Binder design against a Bartonella parvulin-like PPIase

The starting minibinder covers a largely helical surface of the parvulin-like PPIase from Bartonella, where exposed hydrophobic side chains lie among acidic and polar ones. All structures and outcomes here are model predictions, and none has been tested by experiment.

Target sequence: MKFNFITLFLTSTLLASTNLGVMAQEGVKSVSNDLKTLEKASEKTVAPSHVMAVIDGKEVTAGQLDELALEINPGLARFSDEQRRITVLKAYLDMLALAKAAIKEGIDKSETYNKRMAVMRDNVLQQLYFKQTVVDQISDADLETLYKKEVAALPKEDEVKARHILVKTKKEAEAIIKRLNKGESFEEIAKKNSTDGSAAVGGDLGYFSHGQMVKPFEDAAFGLKVGEYTKKPVESPFGWHIIKIEDRRVKQPPVFDDVKEMLRTQLIKERYQKLIADLRKKIDVKYPDPNVTKLMQSLNQNEAPLSDETSDEEEAE

Starting binder: MAVLARYLAVVRELRKKEGKDGKRVLEFEDEVKILKGLEKSGNIFDIYSFLRSLSDDDFERLYRYFR

Backbone model:
Amino acid sequence: MKFNFITLFLTSTLLASTNLGVMAQEGVKSVSNDLKTLEKASEKTVAPSHVMAVIDGKEVTAGQLDELALEINPGLARFSDEQRRITVLKAYLDMLALAKAAIKEGIDKSETYNKRMAVMRDNVLQQLYFKQTVVDQISDADLETLYKKEVAALPKEDEVKARHILVKTKKEAEAIIKRLNKGESFEEIAKKNSTDGSAAVGGDLGYFSHGQMVKPFEDAAFGLKVGEYTKKPVESPFGWHIIKIEDRRVKQPPVFDDVKEMLRTQLIKERYQKLIADLRKKIDVKYPDPNVTKLMQSLNQNEAPLSDETSDEEEAE
Amino acid sequence: MAVLARYLAVVRELRKKEGKDGKRVLEFEDEVKILKGLEKSGNIFDIYSFLRSLSDDDFERLYRYFR
């Protein structure tokens, strides 16, 4: 299973385009009624190379319709391959028919068309440039370097491996401590006497770090040396604990392969931020309205390295 | 939005594959606040560990919100 950052960015950009979204939505409604009729006719699955239509002498394959569907409306993914392909083909034909009529009327030479196309041109250019200069330039070696950097920056925290015995009363816990002092097995006492679910495994809780247990338990556990158990019962909302430390280690970082794609996402973000900062220096910008100047300065200061990140909106796009 | 959604999608596939996830249950508003705070900290391993610690129900709820 692989994640496709380019598809994610393209989908987000296309969803922001109101005109494209509306055209696809209207096509989906019309074909949804037709699809109810077609559901009884065929459930055939065809290869992506299969020619679904020939439009003005040009072949349109099932695979091309699959690509178009994902770019136009991700909600079409809930349909079967054949339903999705037919839905998109009908919408594509309707779109082409309207576009041909618009060209005959000169709409493709209008000021409205030119203004909208200029924005769409720049959007396609920025998507391709981002892919070619950021996304495609990240190697596995780059990810390994980032991993090592993140491991080196990780705060050194201890983990402890502990067993415990949970009982209802302080007297019961004190009696158990006396039995441990006489050399009885912690594990066997836990199996026979603990009210906790870990009783079956001798009270074994495995490794844990700070913040994972209730505070009295945590404080007692991290205060013990390896091989020691609590000399006094420890109270918590669950009852009374006797705690033994089996091991102490430095908390381990995640395995590289488990975080590889998260590291890719982080590196993409970092390189994009540097790229856009450098490229923005080359754009001459003036704000005749001083309120716009103030708003833009506020946004830029919230991105400054000395400040915490601000609104979530800035990260999404 | 795009970054956190991507992190959740990556961890979601690991949770399906490995089954080594936690049982932590939190209020939804707290989960969102914690995750956004961890993103600001810049420590990707804390994000990973937090997302792996959640119960399946809490994780899927968070995934749907950021999707």

Binder helices 1 and 3 meet around target M262, while binder F45 lies in a neighboring hydrophobic patch. Mutations are always in the binder. Residues numbered above 67 belong to the target, and lower numbers belong to the binder unless marked otherwise. Each mutant is made from the best design so far and compared with it.

1. A2->F/A9->K/I44->V/I47->L is computed to be neutral. Positions 2 and 9 make no lasting contact before or after. In helix 3, the shorter V44 keeps M262, L263 and Q266 but loses E150, and L47 only grazes M262. The binder repositions, bringing V11 against M262 and forming a backbone hydrogen bond between E39 and K269. Gains may offset losses, and the starting design stays.

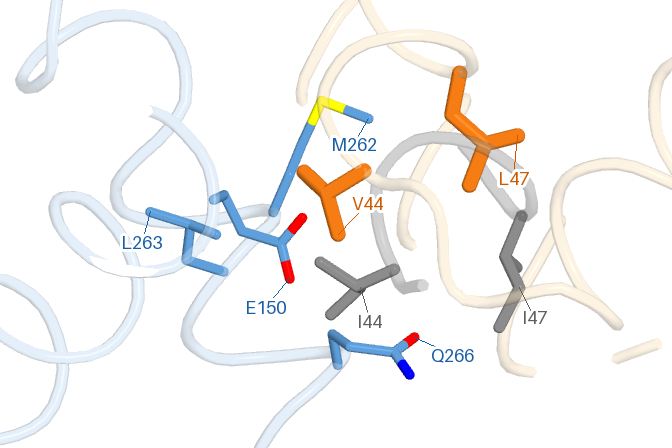
I44->V and I47->L near target E150, M262, L263 and Q266, with old side chains gray, new ones orange and target residues blue. Only one of the repeated predictions is pictured each time, with dashes for its possible hydrogen bonds; only those that persist from model to model count as bonds in the text.

2. For Y7->F/E18->D/Y48->H, the computed effect is again negligible. In helix 1, F7 meets M262 and T265 as tyrosine does, suggesting that the hydroxyl is dispensable. D18 no longer puts a negative charge beside D258, but H48 in helix 3 gives up tyrosine's hydrogen bond to that same residue. The two effects may cancel, and nothing is kept.

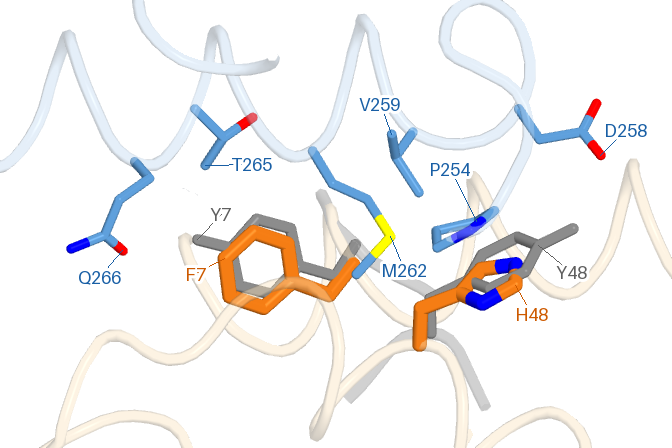
Y48->H and Y7->F with target P254, D258, V259, M262 and T265.

3. V3->N/Y7->K/E18->K/E39->R is computed to be strongly unfavorable. The mutant cannot be placed reliably, so only the old contacts guide us. V3 lies against T265 and K269, and Y7 against M262 and T265. Making both polar plausibly weakens the hydrophobic face of helix 1, outweighing any benefit of a positive charge near D258.

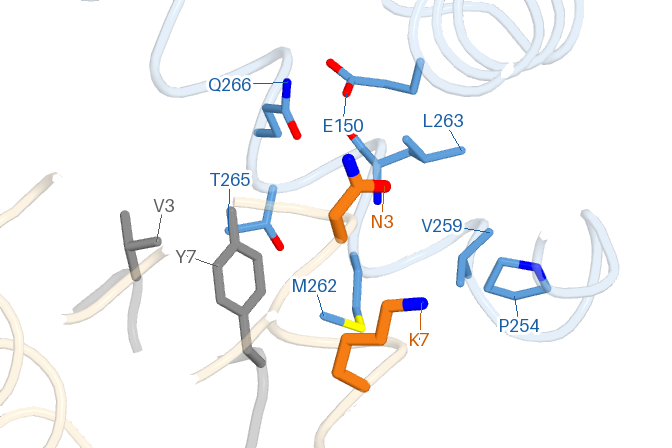
Y7->K and V3->N, overlaid on the earlier pose, near target M262, T265 and Q266.

4. Y7->I/G42->L/Y48->F also comes out as highly unfavorable in the calculation. No dependable binding mode emerges. The mutations remove the ring beside M262, add bulk to a loop that skims E150 and Q266, and delete the hydroxyl that bonds to D258. Mutant 2 tolerates losing that bond, so its loss alone is an unlikely explanation.

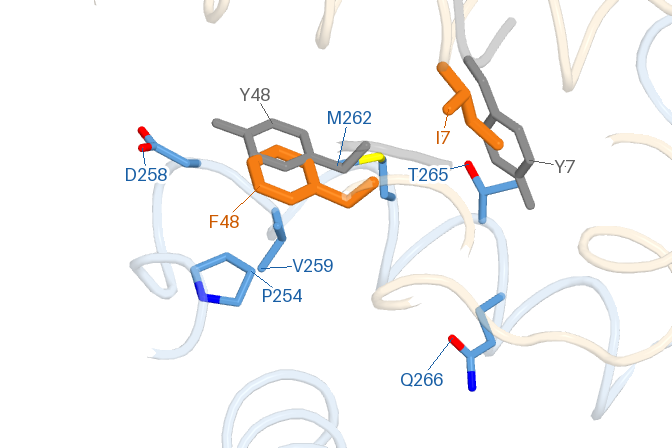
Y48->F and Y7->I with target P254, D258, M262 and T265.

5. Y7->F/K23->N/V25->L/S49->D is computed to be favorable. The binder shifts, and the loop after helix 1 engages a second site. Where V25 has no stable partner, L25 nestles among H164, M213, F217 and F238 and forms a backbone hydrogen bond with V214. Leucine's extra reach probably suits this largely hydrophobic pocket. N23 meets L205, R24 meets Q212, and D49 in helix 3 forms a salt bridge with K251, while F7 retains the old contacts. Credit cannot be divided, and all four mutations enter the best design so far.

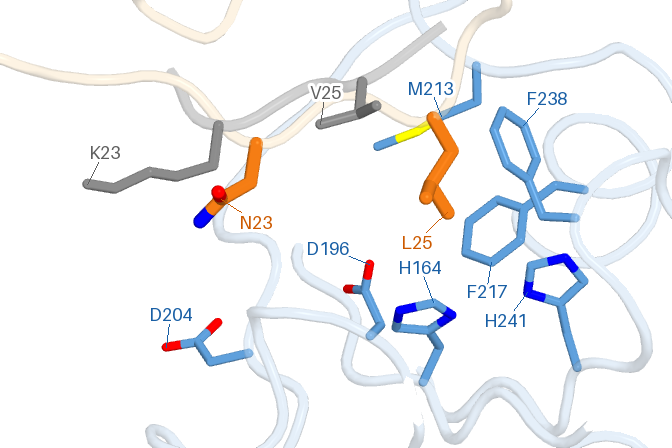
V25->L and K23->N, with the old binder overlaid on the new pose, near target H164, M213, F217 and F238.

6. With V10->L/L25->V/F45->Y/D49->N, the computed change is unfavorable. Returning to valine at 25 forfeits the pocket and the backbone bond, and uncharged N49 loses the salt bridge to K251. Y45 no longer reaches V151 or P253, while L10 still touches E261 and M262. The result supports the value of L25 and D49 without separating them.

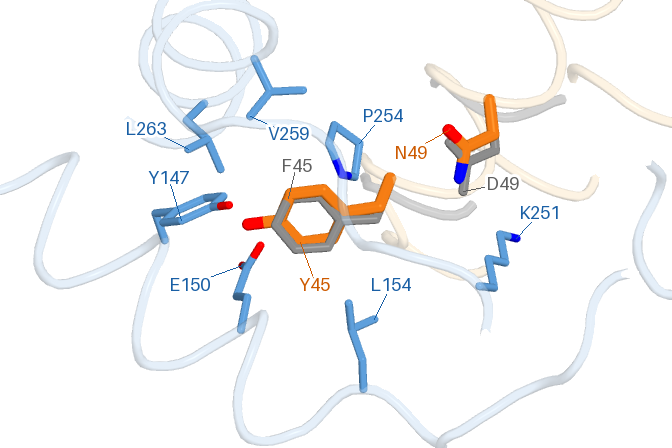
F45->Y and D49->N with target Y147, E150, L154, K251 and P254.

7. A2->I/V10->I/R24->G/F45->H is computed to be very unfavorable. Its position on the target is uncertain. F45 normally sits among Y147, V151, L154, P253, P254 and V259, a nonpolar setting likely to suit histidine poorly. Glycine at 24 also removes the side chain that bonds to Q212 and may loosen the loop.

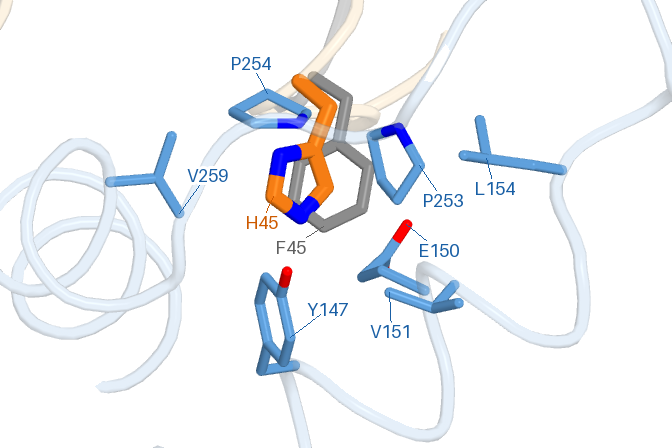
F45->H, overlaid on the earlier pose, among target Y147, V151, L154, P254 and V259.

8. M1->A/L26->Q makes little computed difference. The terminal methionine has only a glancing contact to lose. In the loop, Q26 lies along Q212, M213 and V214 as leucine does, and adds a hydrogen bond to the G211 backbone, although the salt bridge from D46 to K251 disappears. Position 26 seems to accept a polar side chain, but the mutant is not kept.

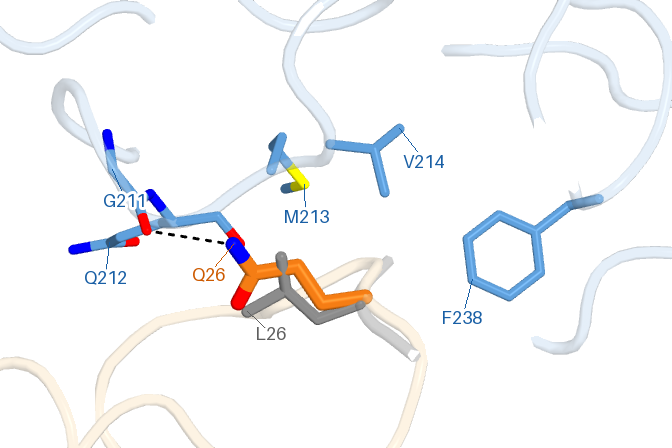
L26->Q beside target G211, Q212, M213 and V214.

9. The calculation finds M1->Y/V10->M/L25->H/I47->W markedly unfavorable. H25 makes none of leucine's pocket contacts, and L26 loses M213 as the binder moves. The bulky W47 only brushes M262, whereas M10 retains valine's partners and Y1 has none. A polar ring may fit the pocket badly, and tryptophan may be too large for its place in helix 3.

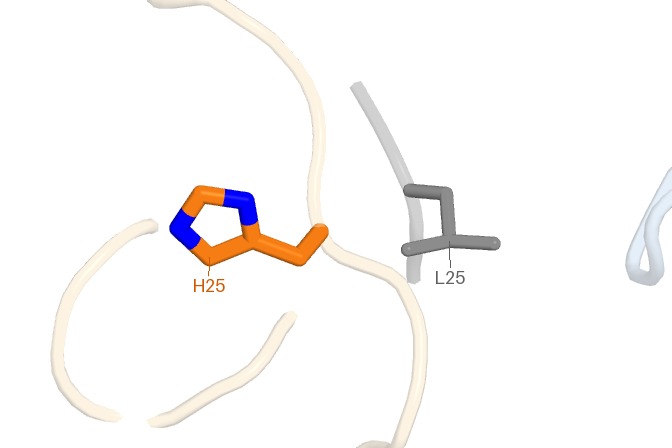
L25->H, with the old binder overlaid on the new pose and no target residue near enough to draw.

10. V10->A/E27->D/F45->W/I47->V is computed to be strongly unfavorable. The model offers no trustworthy arrangement. Shorter side chains at 10 and 47 could leave M262 less covered, and D27 may fall short of F238, which E27 touches. Tryptophan could also overfill the patch around F45.

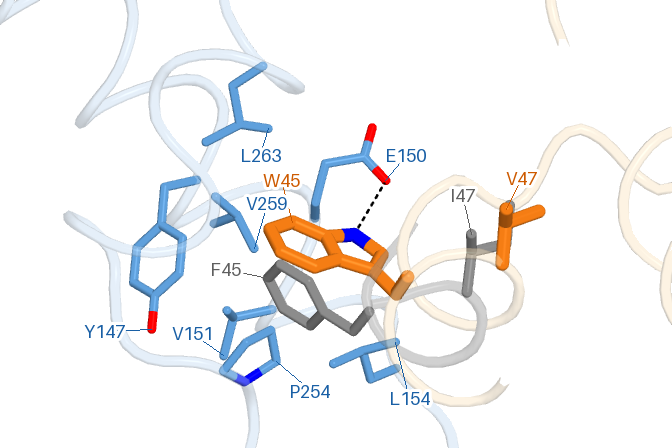
F45->W and I47->V with target Y147, V151, L154, P254 and L263.

11. For R24->L/L26->F/K36->R/E39->Q, the computed outcome is highly unfavorable. Here too the placement is unreliable. K36 and E39 in helix 2 have little or no target contact, which directs suspicion to the loop. There R24 and L26 lie against Q212 and M213, and a branched side chain and a rigid ring may fit that stretch poorly.

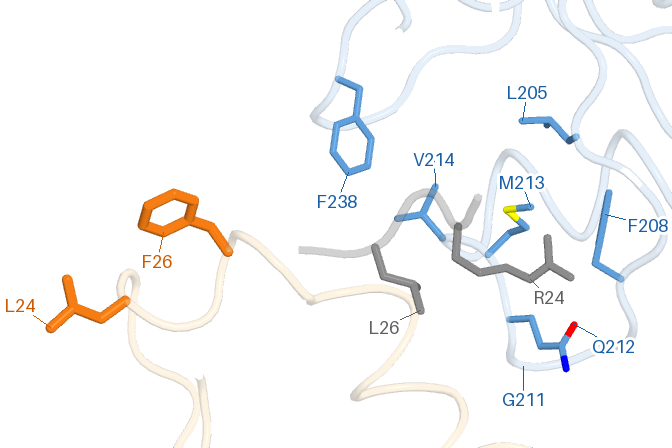
R24->L and L26->F, overlaid on the earlier pose, near target Q212, M213 and V214.

12. E13->M/E27->V/F50->I is computed to be unfavorable. Position 13 stays off the target, V27 still touches F238, and I50 loses only a faint contact with Q212. The binder shifts, but these contacts do not explain the decline.

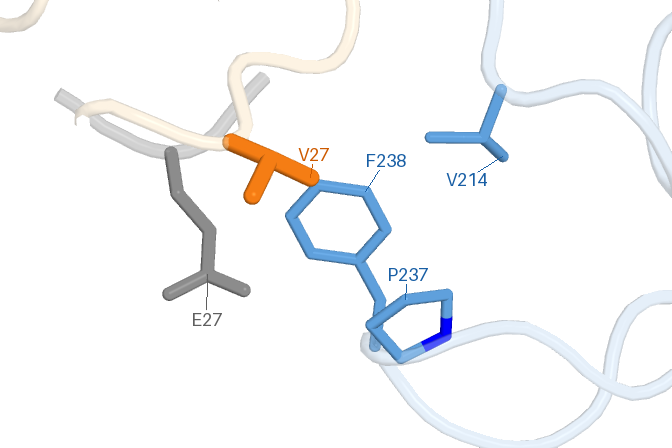
E27->V beside target V214, P237 and F238.

13. E13->I/L14->N/E27->F/F45->Y proves very unfavorable in the calculation. No credible complex is obtained. The mutant replaces the leucine lying against D258, puts a ring beside F238, and adds a hydroxyl in the hydrophobic patch. Y45 also appears in mutant 6, which makes it suspect, though neither mutant isolates it.

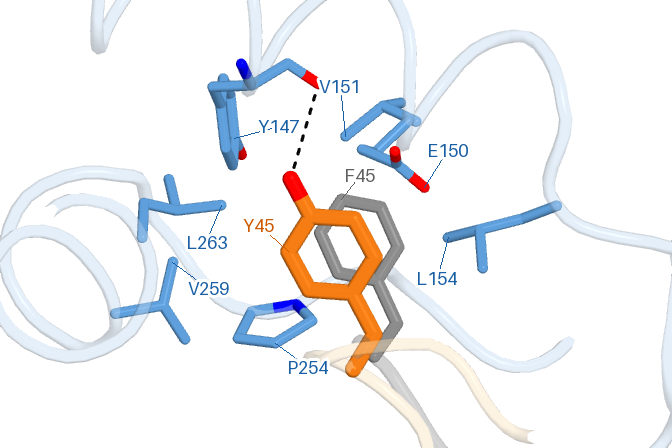
F45->Y among target Y147, V151, L154, P254 and V259.

14. A2->L/R6->Y/L25->M/K36->D is computed to be unfavorable. M25 occupies the pocket and even reaches H241, but lacks the backbone bond to V214. In helix 1, Y6 keeps target F5 and T265, while V10 loses E261 and M262. L2 makes only slight contact and D36 none. Filling the pocket is apparently not enough when other contacts slip.

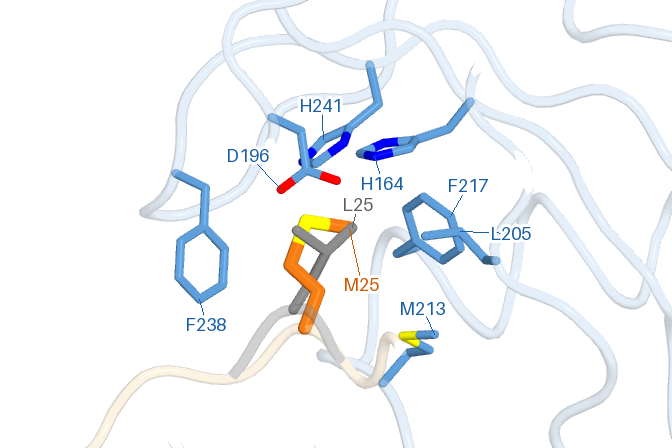
L25->M among target H164, M213, F217, F238 and H241.

15. A2->H/N23->F/L25->N has a large unfavorable computed effect. The binder finds no well-defined position. Asparagine is close to leucine in size, but its amide is probably a poor partner for M213, F217 and F238. The ring at 23 might also crowd L205.

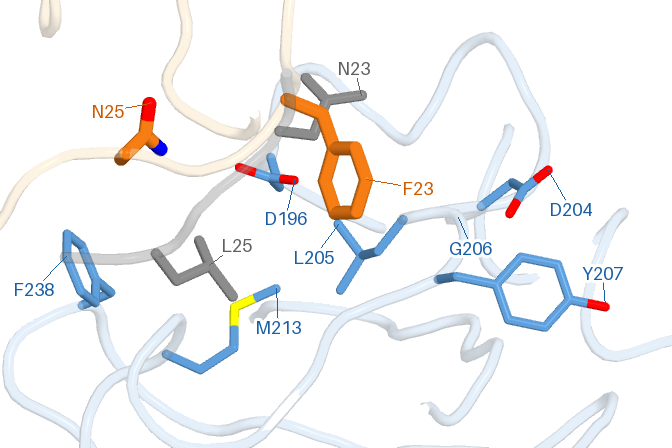
N23->F and L25->N, overlaid on the earlier pose, near target L205, M213 and F238.

16. V10->Q/I47->T is computed to be favorable. Q10 keeps valine's contacts with E261 and M262 and adds hydrogen bonds to the E261 backbone and to T265. Its amide seems to satisfy polar groups that the hydrophobic residues tried here cannot. T47 still touches M262, V11 joins it, and E39 pairs with K269, though F45 loses V259. Both mutations pass into the best design so far, with neither tested alone.

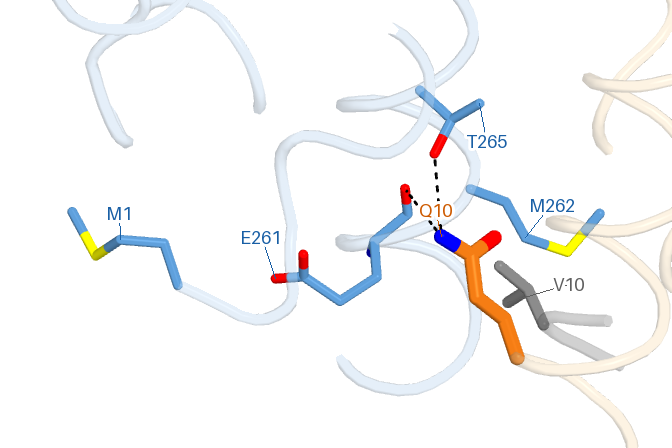
V10->Q with target E261, M262 and T265.

17. For A2->S/R6->I/R24->A, the computed change is favorable. I6 keeps T265 and adds a hydrophobic contact with target L8, while S2 has no partner. A24 still touches Q212 but loses arginine's hydrogen bonds, so their loss alone is unlikely to explain mutants 7 and 11. As the binder settles differently, N23 bonds to the L205 backbone, L25 gains a backbone bond with Q212, and E27 meets P237. These gains may outweigh losses that include L25's contact with H164 and the E39 salt bridge. All three mutations are kept.

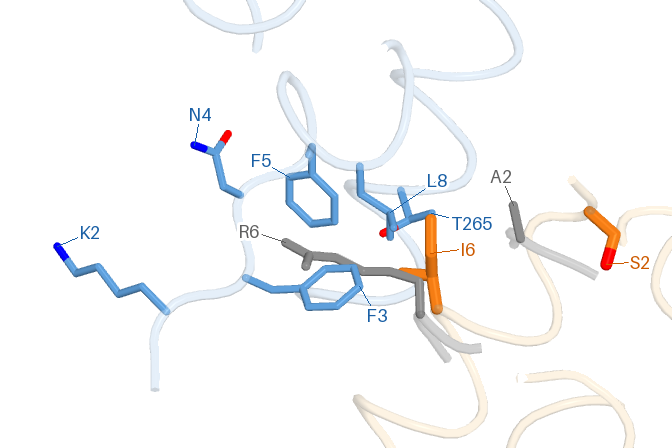
R6->I and A2->S near target F3, F5, L8 and T265.

Mutant 17 is the best design overall, combining the mutations of mutants 5, 16 and 17. It is computed to be far more favorable than the start, and its interface is predicted with confidence.

Final binder: MSVLAIFLAQVRELRKKEGKDGNALLEFEDEVKILKGLEKSGNIFDTYDFLRSLSDDDFERLYRYFR

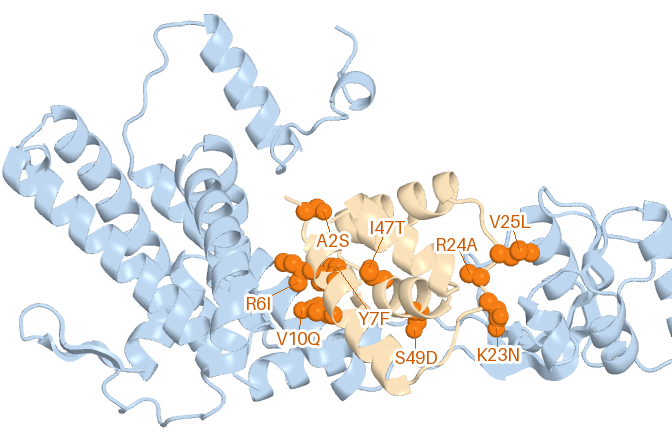
The final complex, with the target pale blue, the binder pale orange and side chains that differ from the start as orange spheres.

What does this target want from a binder? On its helical surface, the predictions favor an aromatic ring at 7 and compact side chains at 44 and 47 around M262, with phenylalanine at 45 against Y147, V151, L154 and P254. Polar partners complete this site: glutamine at 10 for E261 and T265, tyrosine at 48 for D258 (though histidine is tolerated), and aspartates at 46 and 49 for K251. Isoleucine at 6 adds contact with target L8.

At the second site, the predictions favor leucine at 25 against M213, F217 and F238, with backbone hydrogen bonds to Q212 and V214, asparagine at 23, alanine at 24, and leucine or glutamine at 26. They disfavor mutants with shorter or polar residues at 25, replacements for F45, lysine or isoleucine at 7, or added rings at 23, 26, 27 or 47. Because these mutations always come in groups, each individual preference remains an inference.